Mutational analysis of a minibinder against a periplasmic heavy metal sensor

A phenylalanine near the C-terminus is the most distinctive residue of the site examined here, on a periplasmic heavy metal sensor from Prevotellaceae. Side chains from two helices of the starting design, an 83-residue minibinder, gather around it. All structures and binding outcomes described here come from computation, and none from measurement.

Target sequence: MITKILCLLATLCCLTLNTPEAHAASCQIMQPQPPDAPSNRPPRKFNPEQFRRDLAEHITKAAGFTPAEARTFFPLFFEMREKQRNLEHQKGRALRQAAEHNMNEYDCQRVLAEVAELQKKSLRIEQQYCTRLRKIVGACKLVKAINAERAFGRKAFKKMTK

Starting design: GEEEEEEELLEEAFKLLEEWFDIIEGAESDEEAAAAKADIYDKFKVLAKGSSDDVKEKVKQALLFMEYYKPDEDVDKLFEALQ

Co-folded model of the target and the binder:
Amino acid sequence: MITKILCLLATLCCLTLNTPEAHAASCQIMQPQPPDAPSNRPPRKFNPEQFRRDLAEHITKAAGFTPAEARTFFPLFFEMREKQRNLEHQKGRALRQAAEHNMNEYDCQRVLAEVAELQKKSLRIEQQYCTRLRKIVGACKLVKAINAERAFGRKAFKKMTK
Amino acid sequence: GEEEEEEELLEEAFKLLEEWFDIIEGAESDEEAAAAKADIYDKFKVLAKGSSDDVKEKVKQALLFMEYYKPDEDVDKLFEALQ
């Protein structure tokens, strides 16, 4: 139950990071034919910095960002995502500690309250940052950017497992 | 040969991770999702125990991506299975 509640609340926050099945158009992001080098590359370690650079390139193309928009948008966008990811980790740690330590009813109630407060904080962060991001690129480009991010995650996973 | 066996194990591990990824994105009920994850976890444990350190490291990189991209409490069980 606690994990289900956390997952449901996290799903709301993670919808902006999620790659739903409905994004079939992500398969058609026009990319130049790569040279032979990508087919010969050994599997790489996951690199969060490289992931963010590739994601930024993908979003820029899909949402039609100008260079000026991109320079202002992505530092804020990744700052928002980092804060939200940290809150998700805090929620997960609190729930795991409760399960591992056989906490009493009172302590478990405090963990549930902590999880709820972390979820509220994540929503406030998203609202605050999206207001600023919308002023940079406009609402329509922001929606395109969110959809492009969702499509990119599935593609990046396939690349990692190839 | 031995290289072919390692590639098959790696491909099977990645298929299990893809199924896991689909579950956390899906609209299935919590009960159905939990049952599906448990089934994947059982298969993943057996596969991880039989895998070389090289296969485990490659699988770990995919798990690090999944955890970074879409944090999920249950994914930690998969990390533990690789240790």

That phenylalanine, target F157, meets L17, E18 and F21 from binder helix 1, and F65 and M66 from helix 3. Binder D22 and E25 form salt bridges with target R154, while binder F65 and Y68 rest against target F46 and F51. Each variant is made from, and compared with, the best design so far, called the baseline.

1. With E18N, in helix 1, the design is expected to be a much stronger binder. Like the glutamate, the asparagine lies against target F157, but it adds a hydrogen bond to target T161, and the pose shifts. A short, neutral amide probably suits the edge of an aromatic ring better than a carboxylate does. This variant becomes the baseline.

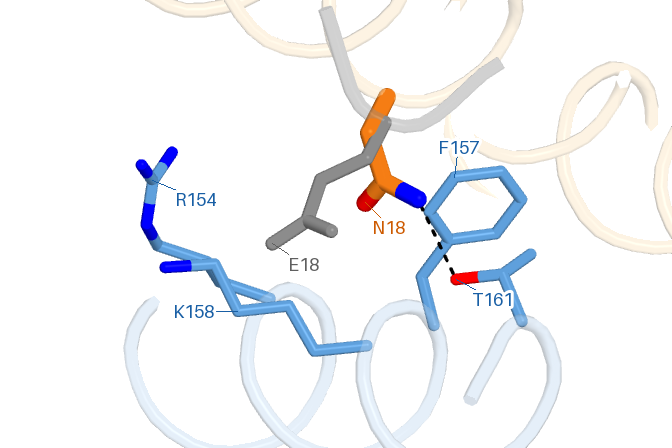
E18N, with the old side chain in gray, the new one in orange, and target R154, F157, K158 and T161 in blue. Throughout, dashed lines are the polar contacts of just the one model drawn; the text counts only contacts that most of the models share.

2. F14S, E28Y and Y68H together are expected to give a much weaker binder. In the baseline, F14 touches target T161, loop residue E28 has no lasting partner, and Y68 contacts target L15, T16, F46, P48 and F51 while hydrogen-bonding to R52. The variant cannot be placed reliably, so its contacts are unknown, though shrinking two aromatic side chains plausibly costs packing.

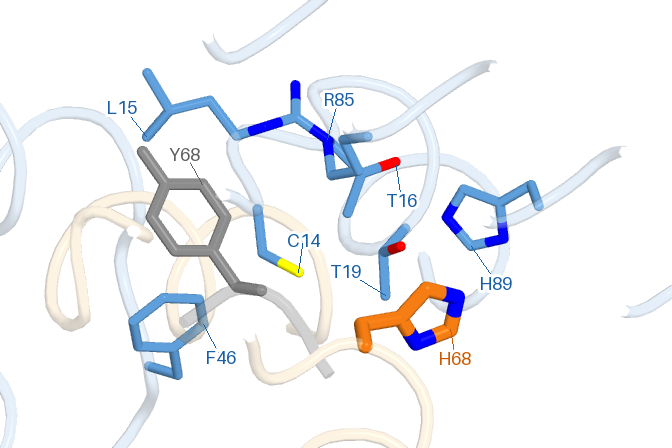
Y68H, overlaid on the baseline pose, near target L15, T16, F46 and R85.

3. The variant carrying K45A, Y69R and K70P is predicted to be a far weaker binder. Binder K45, in helix 2, has no persistent contact, whereas Y69 meets target G153 and K70 meets target T11. No dependable complex emerges after mutation. Arginine may be unwelcome near a basic target helix, or proline may distort the loop after helix 3.

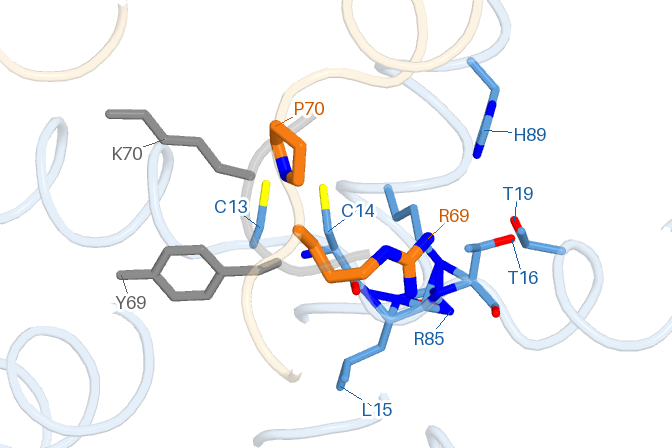
Y69R and K70P, overlaid on the baseline pose, with target C13, C14, L15 and R85.

4. Combining E28K, Q61A and Y68I yields what is expected to be a much weaker binder. In helix 3, alanine touches target F46 and M160 but cannot keep the glutamine's hydrogen bond to the F46 backbone. In the shifted pose, I68 meets target F51, E149 and G153, giving up the tyrosine's bond to R52 and most of its packing partners. Either loss could matter, while position 28 still has no stable contact.

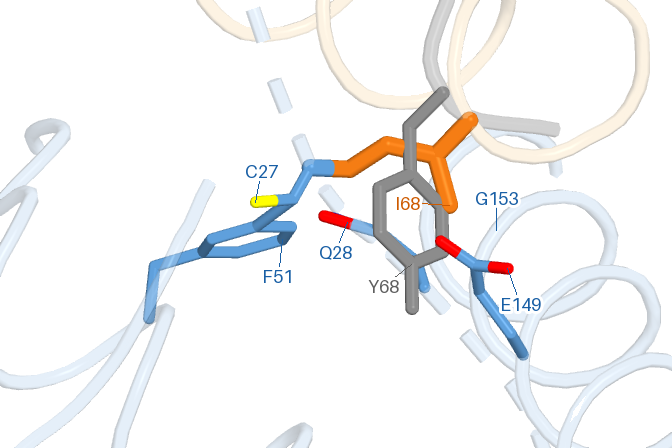
Y68I beside target F51, E149 and G153, with the baseline binder superposed on the new pose.

5. For L17G, L64I and Y68Q, the prediction is a much weaker binder. Beforehand, L17 grazes target F157, and both L64 and Y68 lean on target F46; afterwards the binding mode is uncertain. Glycine and β-branched isoleucine are poorer helix formers than leucine, and glutamine lacks the tyrosine's ring, so any of the three may contribute.

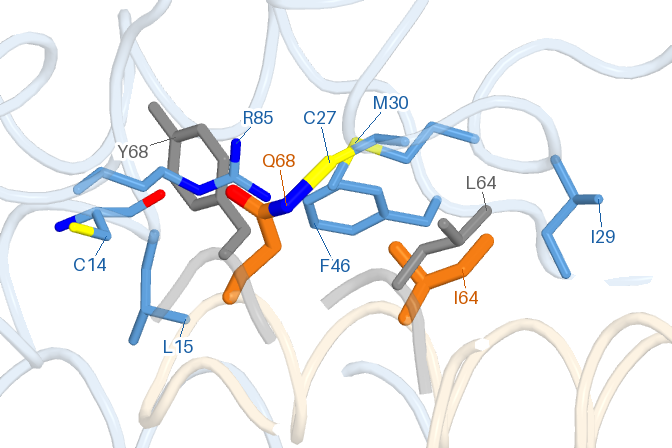
Y68Q and L64I with target C14, L15, F46 and R85.

6. F14Y alone, in helix 1, is expected to make a weaker binder. The ring leaves target T161 for F157 and K158 as the pose shifts. Binder F21 and F65 gain contact with target G153, and the E67 backbone bonds to target R85. However, N18 loses its hydrogen bond to target T161, F21 leaves target F157, and E67 leaves target H89. In this setting the losses appear to outweigh the gains.

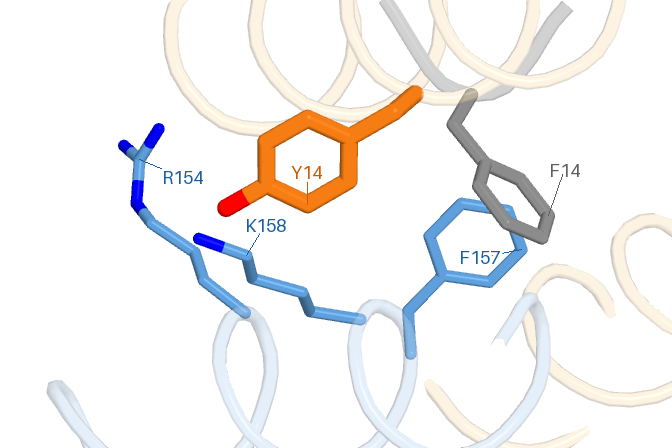
F14Y beside target R154, F157 and K158, with the baseline binder superposed on the new pose.

7. D22S, F65I and E67L produce a design expected to be a far weaker binder. In the baseline, D22 pairs with target R154, E67 touches target H89, and F65 occupies a hydrophobic pocket formed by target F46, F51, A156, F157 and M160. The new arrangement cannot be modelled with confidence. Isoleucine may fit that pocket poorly, and removing two acids may lessen attraction to a basic surface.

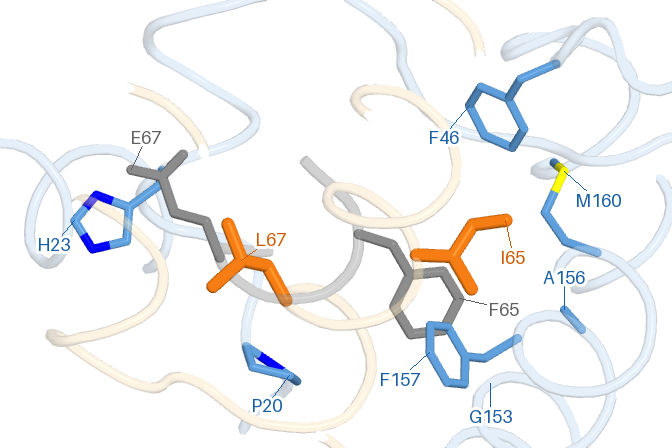
F65I and E67L with target F46, A156, F157 and M160.

8. When D22L, F65Y and Y69R are combined, a much weaker binder is expected. The mutations remove an acid paired with target R154, add a hydroxyl to the pocket residue, and put a charge where tyrosine met target G153. Burying polar groups is a possible cost, but there is no trustworthy pose to confirm it.

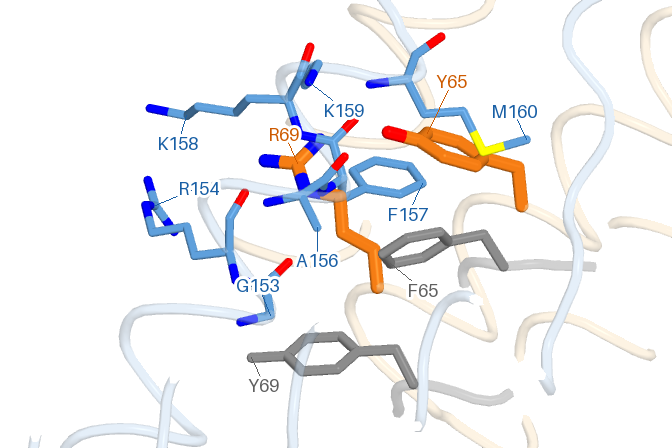
F65Y and Y69R, overlaid on the baseline pose, with target G153, R154, F157 and M160.

9. The set E25F, F65L and Y68I is predicted to give a much weaker binder. Phenylalanine cannot reproduce the salt bridge from E25 to target R154, and the two binder rings that meet target F46 and F51 become smaller, branched side chains. The complex is left undetermined, perhaps because both contacting helices are disturbed at once.

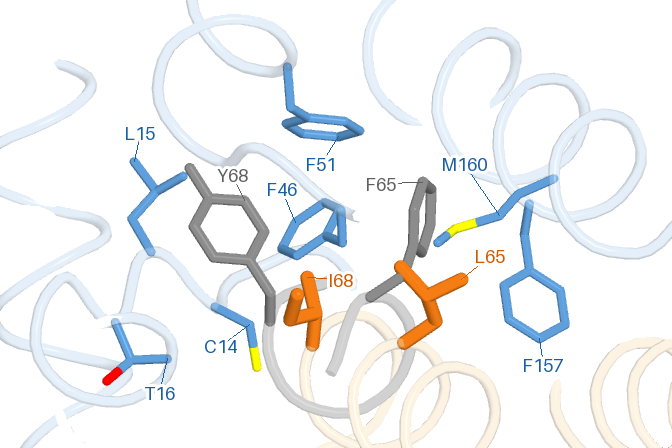
Y68I and F65L, overlaid on the baseline pose, among target L15, F46, F51 and F157.

10. The single mutation L17M is expected to make a far weaker binder. Leucine only brushes target F157, whereas methionine lies against both F157 and R154. The pose shifts, however, and binder Q61 loses its hydrogen bond to the target F46 backbone, while D76 in helix 4 loses its salt bridge with target R96. The longer side chain seems to gain local contact by displacing the rest of the binder.

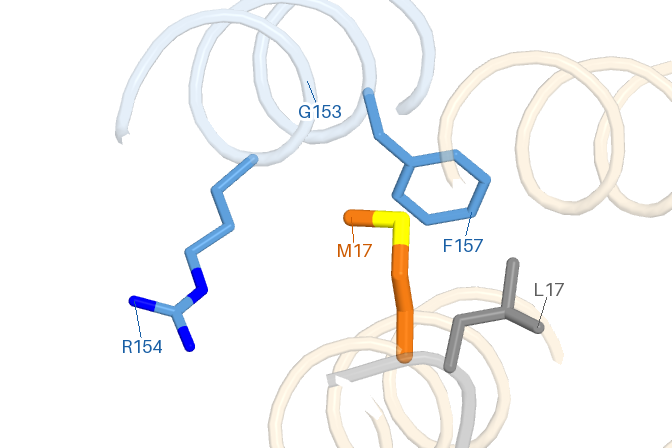
L17M beside target G153, R154 and F157, with the baseline binder superposed on the new pose.

11. With G26N, K58Q and F65M, the design is expected to be a stronger binder. M65 keeps all of the phenylalanine's pocket partners, suggesting that a flexible, unbranched chain fits well there. Q58 hydrogen-bonds to target R44, where the lysine had no regular partner, and position 26 stays out of steady contact. Binder F14 and Q61 also reach target R44, although D22 loses its salt bridge with target R154. No mutation can be credited alone, and all three enter the baseline.

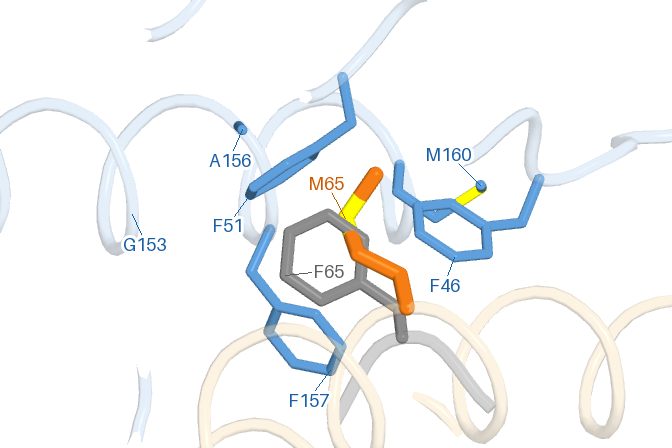
F65M among target F46, F51, A156, F157 and M160.

12. From L17V, E25D and E28K, a much weaker binder is expected. V17 still touches target F157 and K28 has no stable partner, but D25 loses the salt bridge and scarcely reaches target R154. Binder E57 gains a salt bridge with target K45, while F14 and Q58 release target R44 and Y69 loses a hydrogen bond to the target E149 backbone. Aspartate may be too short at position 25, although its effect is not isolated.

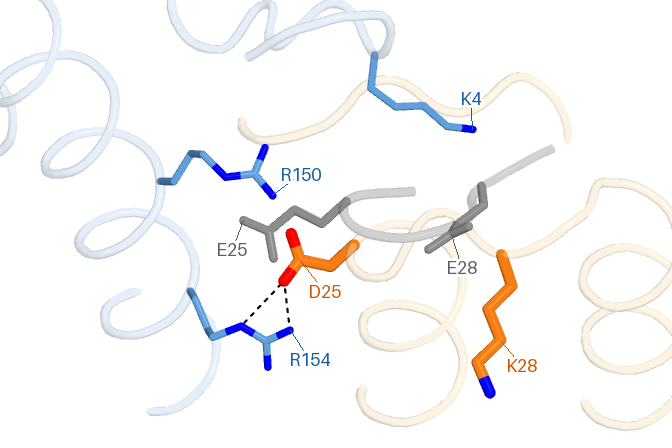
E25D and E28K with target K4, R150 and R154.

13. A design bearing N18F, E28Q and K77E is predicted to be a far weaker binder. Position 18 gives up target F157 and the hydrogen bond to T161, instead lying against target R44, K45, M160 and T161 in a different pose. Positions 28 and 77 have no consistent contacts before or after, which makes the bulky ring the likeliest cause.

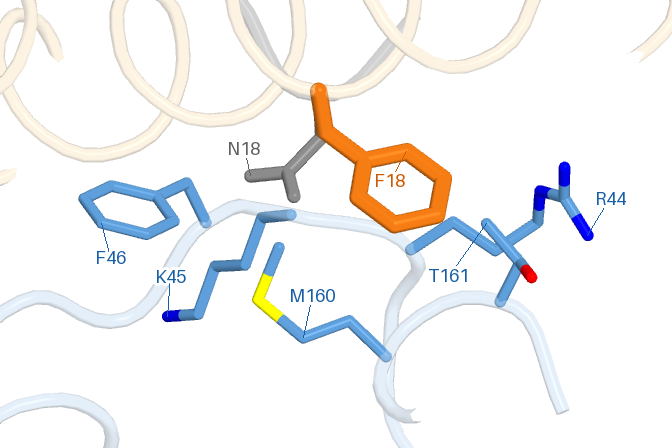
N18F beside target R44, K45, M160 and T161, with the baseline binder superposed on the new pose.

14. F14Y, E67D and D76G together are expected to make a stronger binder. Y14 stays on target T161, D67 preserves the packing and hydrogen bond with target H89, and G76 retains only a glancing contact with target R96. Binder Y69 gains packing against target E149, while positions 14 and 58 lose target R44. These contacts do not readily explain the gain. F14Y was unfavorable alone in variant 6, so its companions or the newer background presumably matter. All three mutations are carried forward.

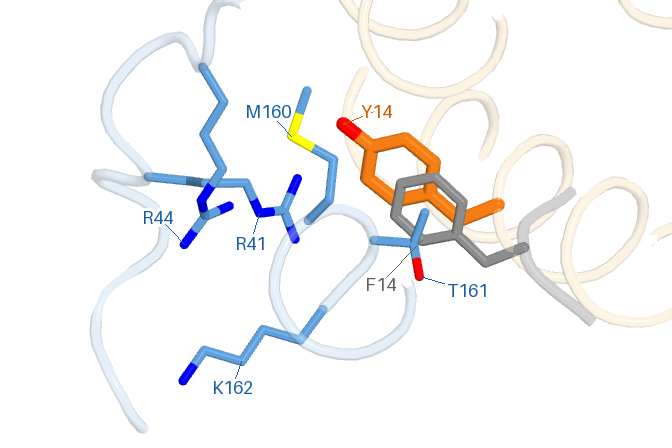
F14Y with target R41, R44, M160 and T161.

15. After F21Y, M66L and Y69V, the design is expected to be a stronger binder. Y21 keeps its ring against target R154 and F157 and adds hydrogen bonds to the backbone of G153 and R154. L66 maintains contact with target F157, and V69 retains target F51 and G153 but loses E149. As the pose shifts, binder E11 pairs with target R41, E73 engages target E88 and L95, and D67 loses its packing against target H89. The tyrosine's new bonds are a plausible but unisolated source of the gain. All three mutations are kept.

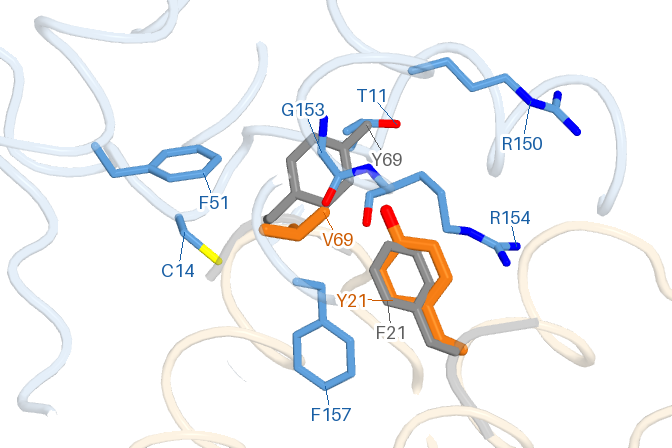
Y69V and F21Y with target F51, G153, R154 and F157.

Variant 15 is the best design overall. It carries F14Y, E18N, F21Y, G26N, K58Q, F65M, M66L, E67D, Y69V and D76G, has a confidently modelled interface, and is expected to be a much stronger binder than the starting design.

Final design: GEEEEEEELLEEAYKLLNEWYDIIENAESDEEAAAAKADIYDKFKVLAKGSSDDVKEQVKQALLMLDYVKPDEDVGKLFEALQ

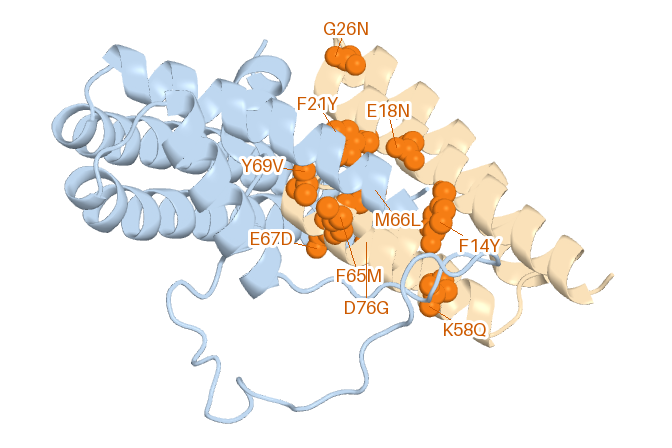
The whole final complex, with the target in pale blue, the binder in pale orange, and side chains that differ from the start as orange spheres.

Against this target, the predictions favor a binder that surrounds target F157 and covers F46 and F51 using helices 1 and 3. On helix 1, the clearest preferences come from single mutations: a small amide at position 18, able to bond to target T161, and leucine over the longer methionine at 17. Combined mutations also support tyrosine at 21, whose hydroxyl can reach the target backbone. Acids at 7, 11, 22 and 25 complement target R41, R150 and R154, with the full length of glutamate apparently useful at 25.

On helix 3, the predictions favor glutamine at 61 for the target F46 backbone, methionine or phenylalanine in the pocket at 65, an acid at 67, tyrosine at 68, and uncharged, largely hydrophobic side chains at 64, 66 and 69. They argue against a bulky ring at 18, branched or hydroxyl-bearing residues at 65, smaller substitutes for Y68, and arginine at 69, although each of these appears only alongside other mutations.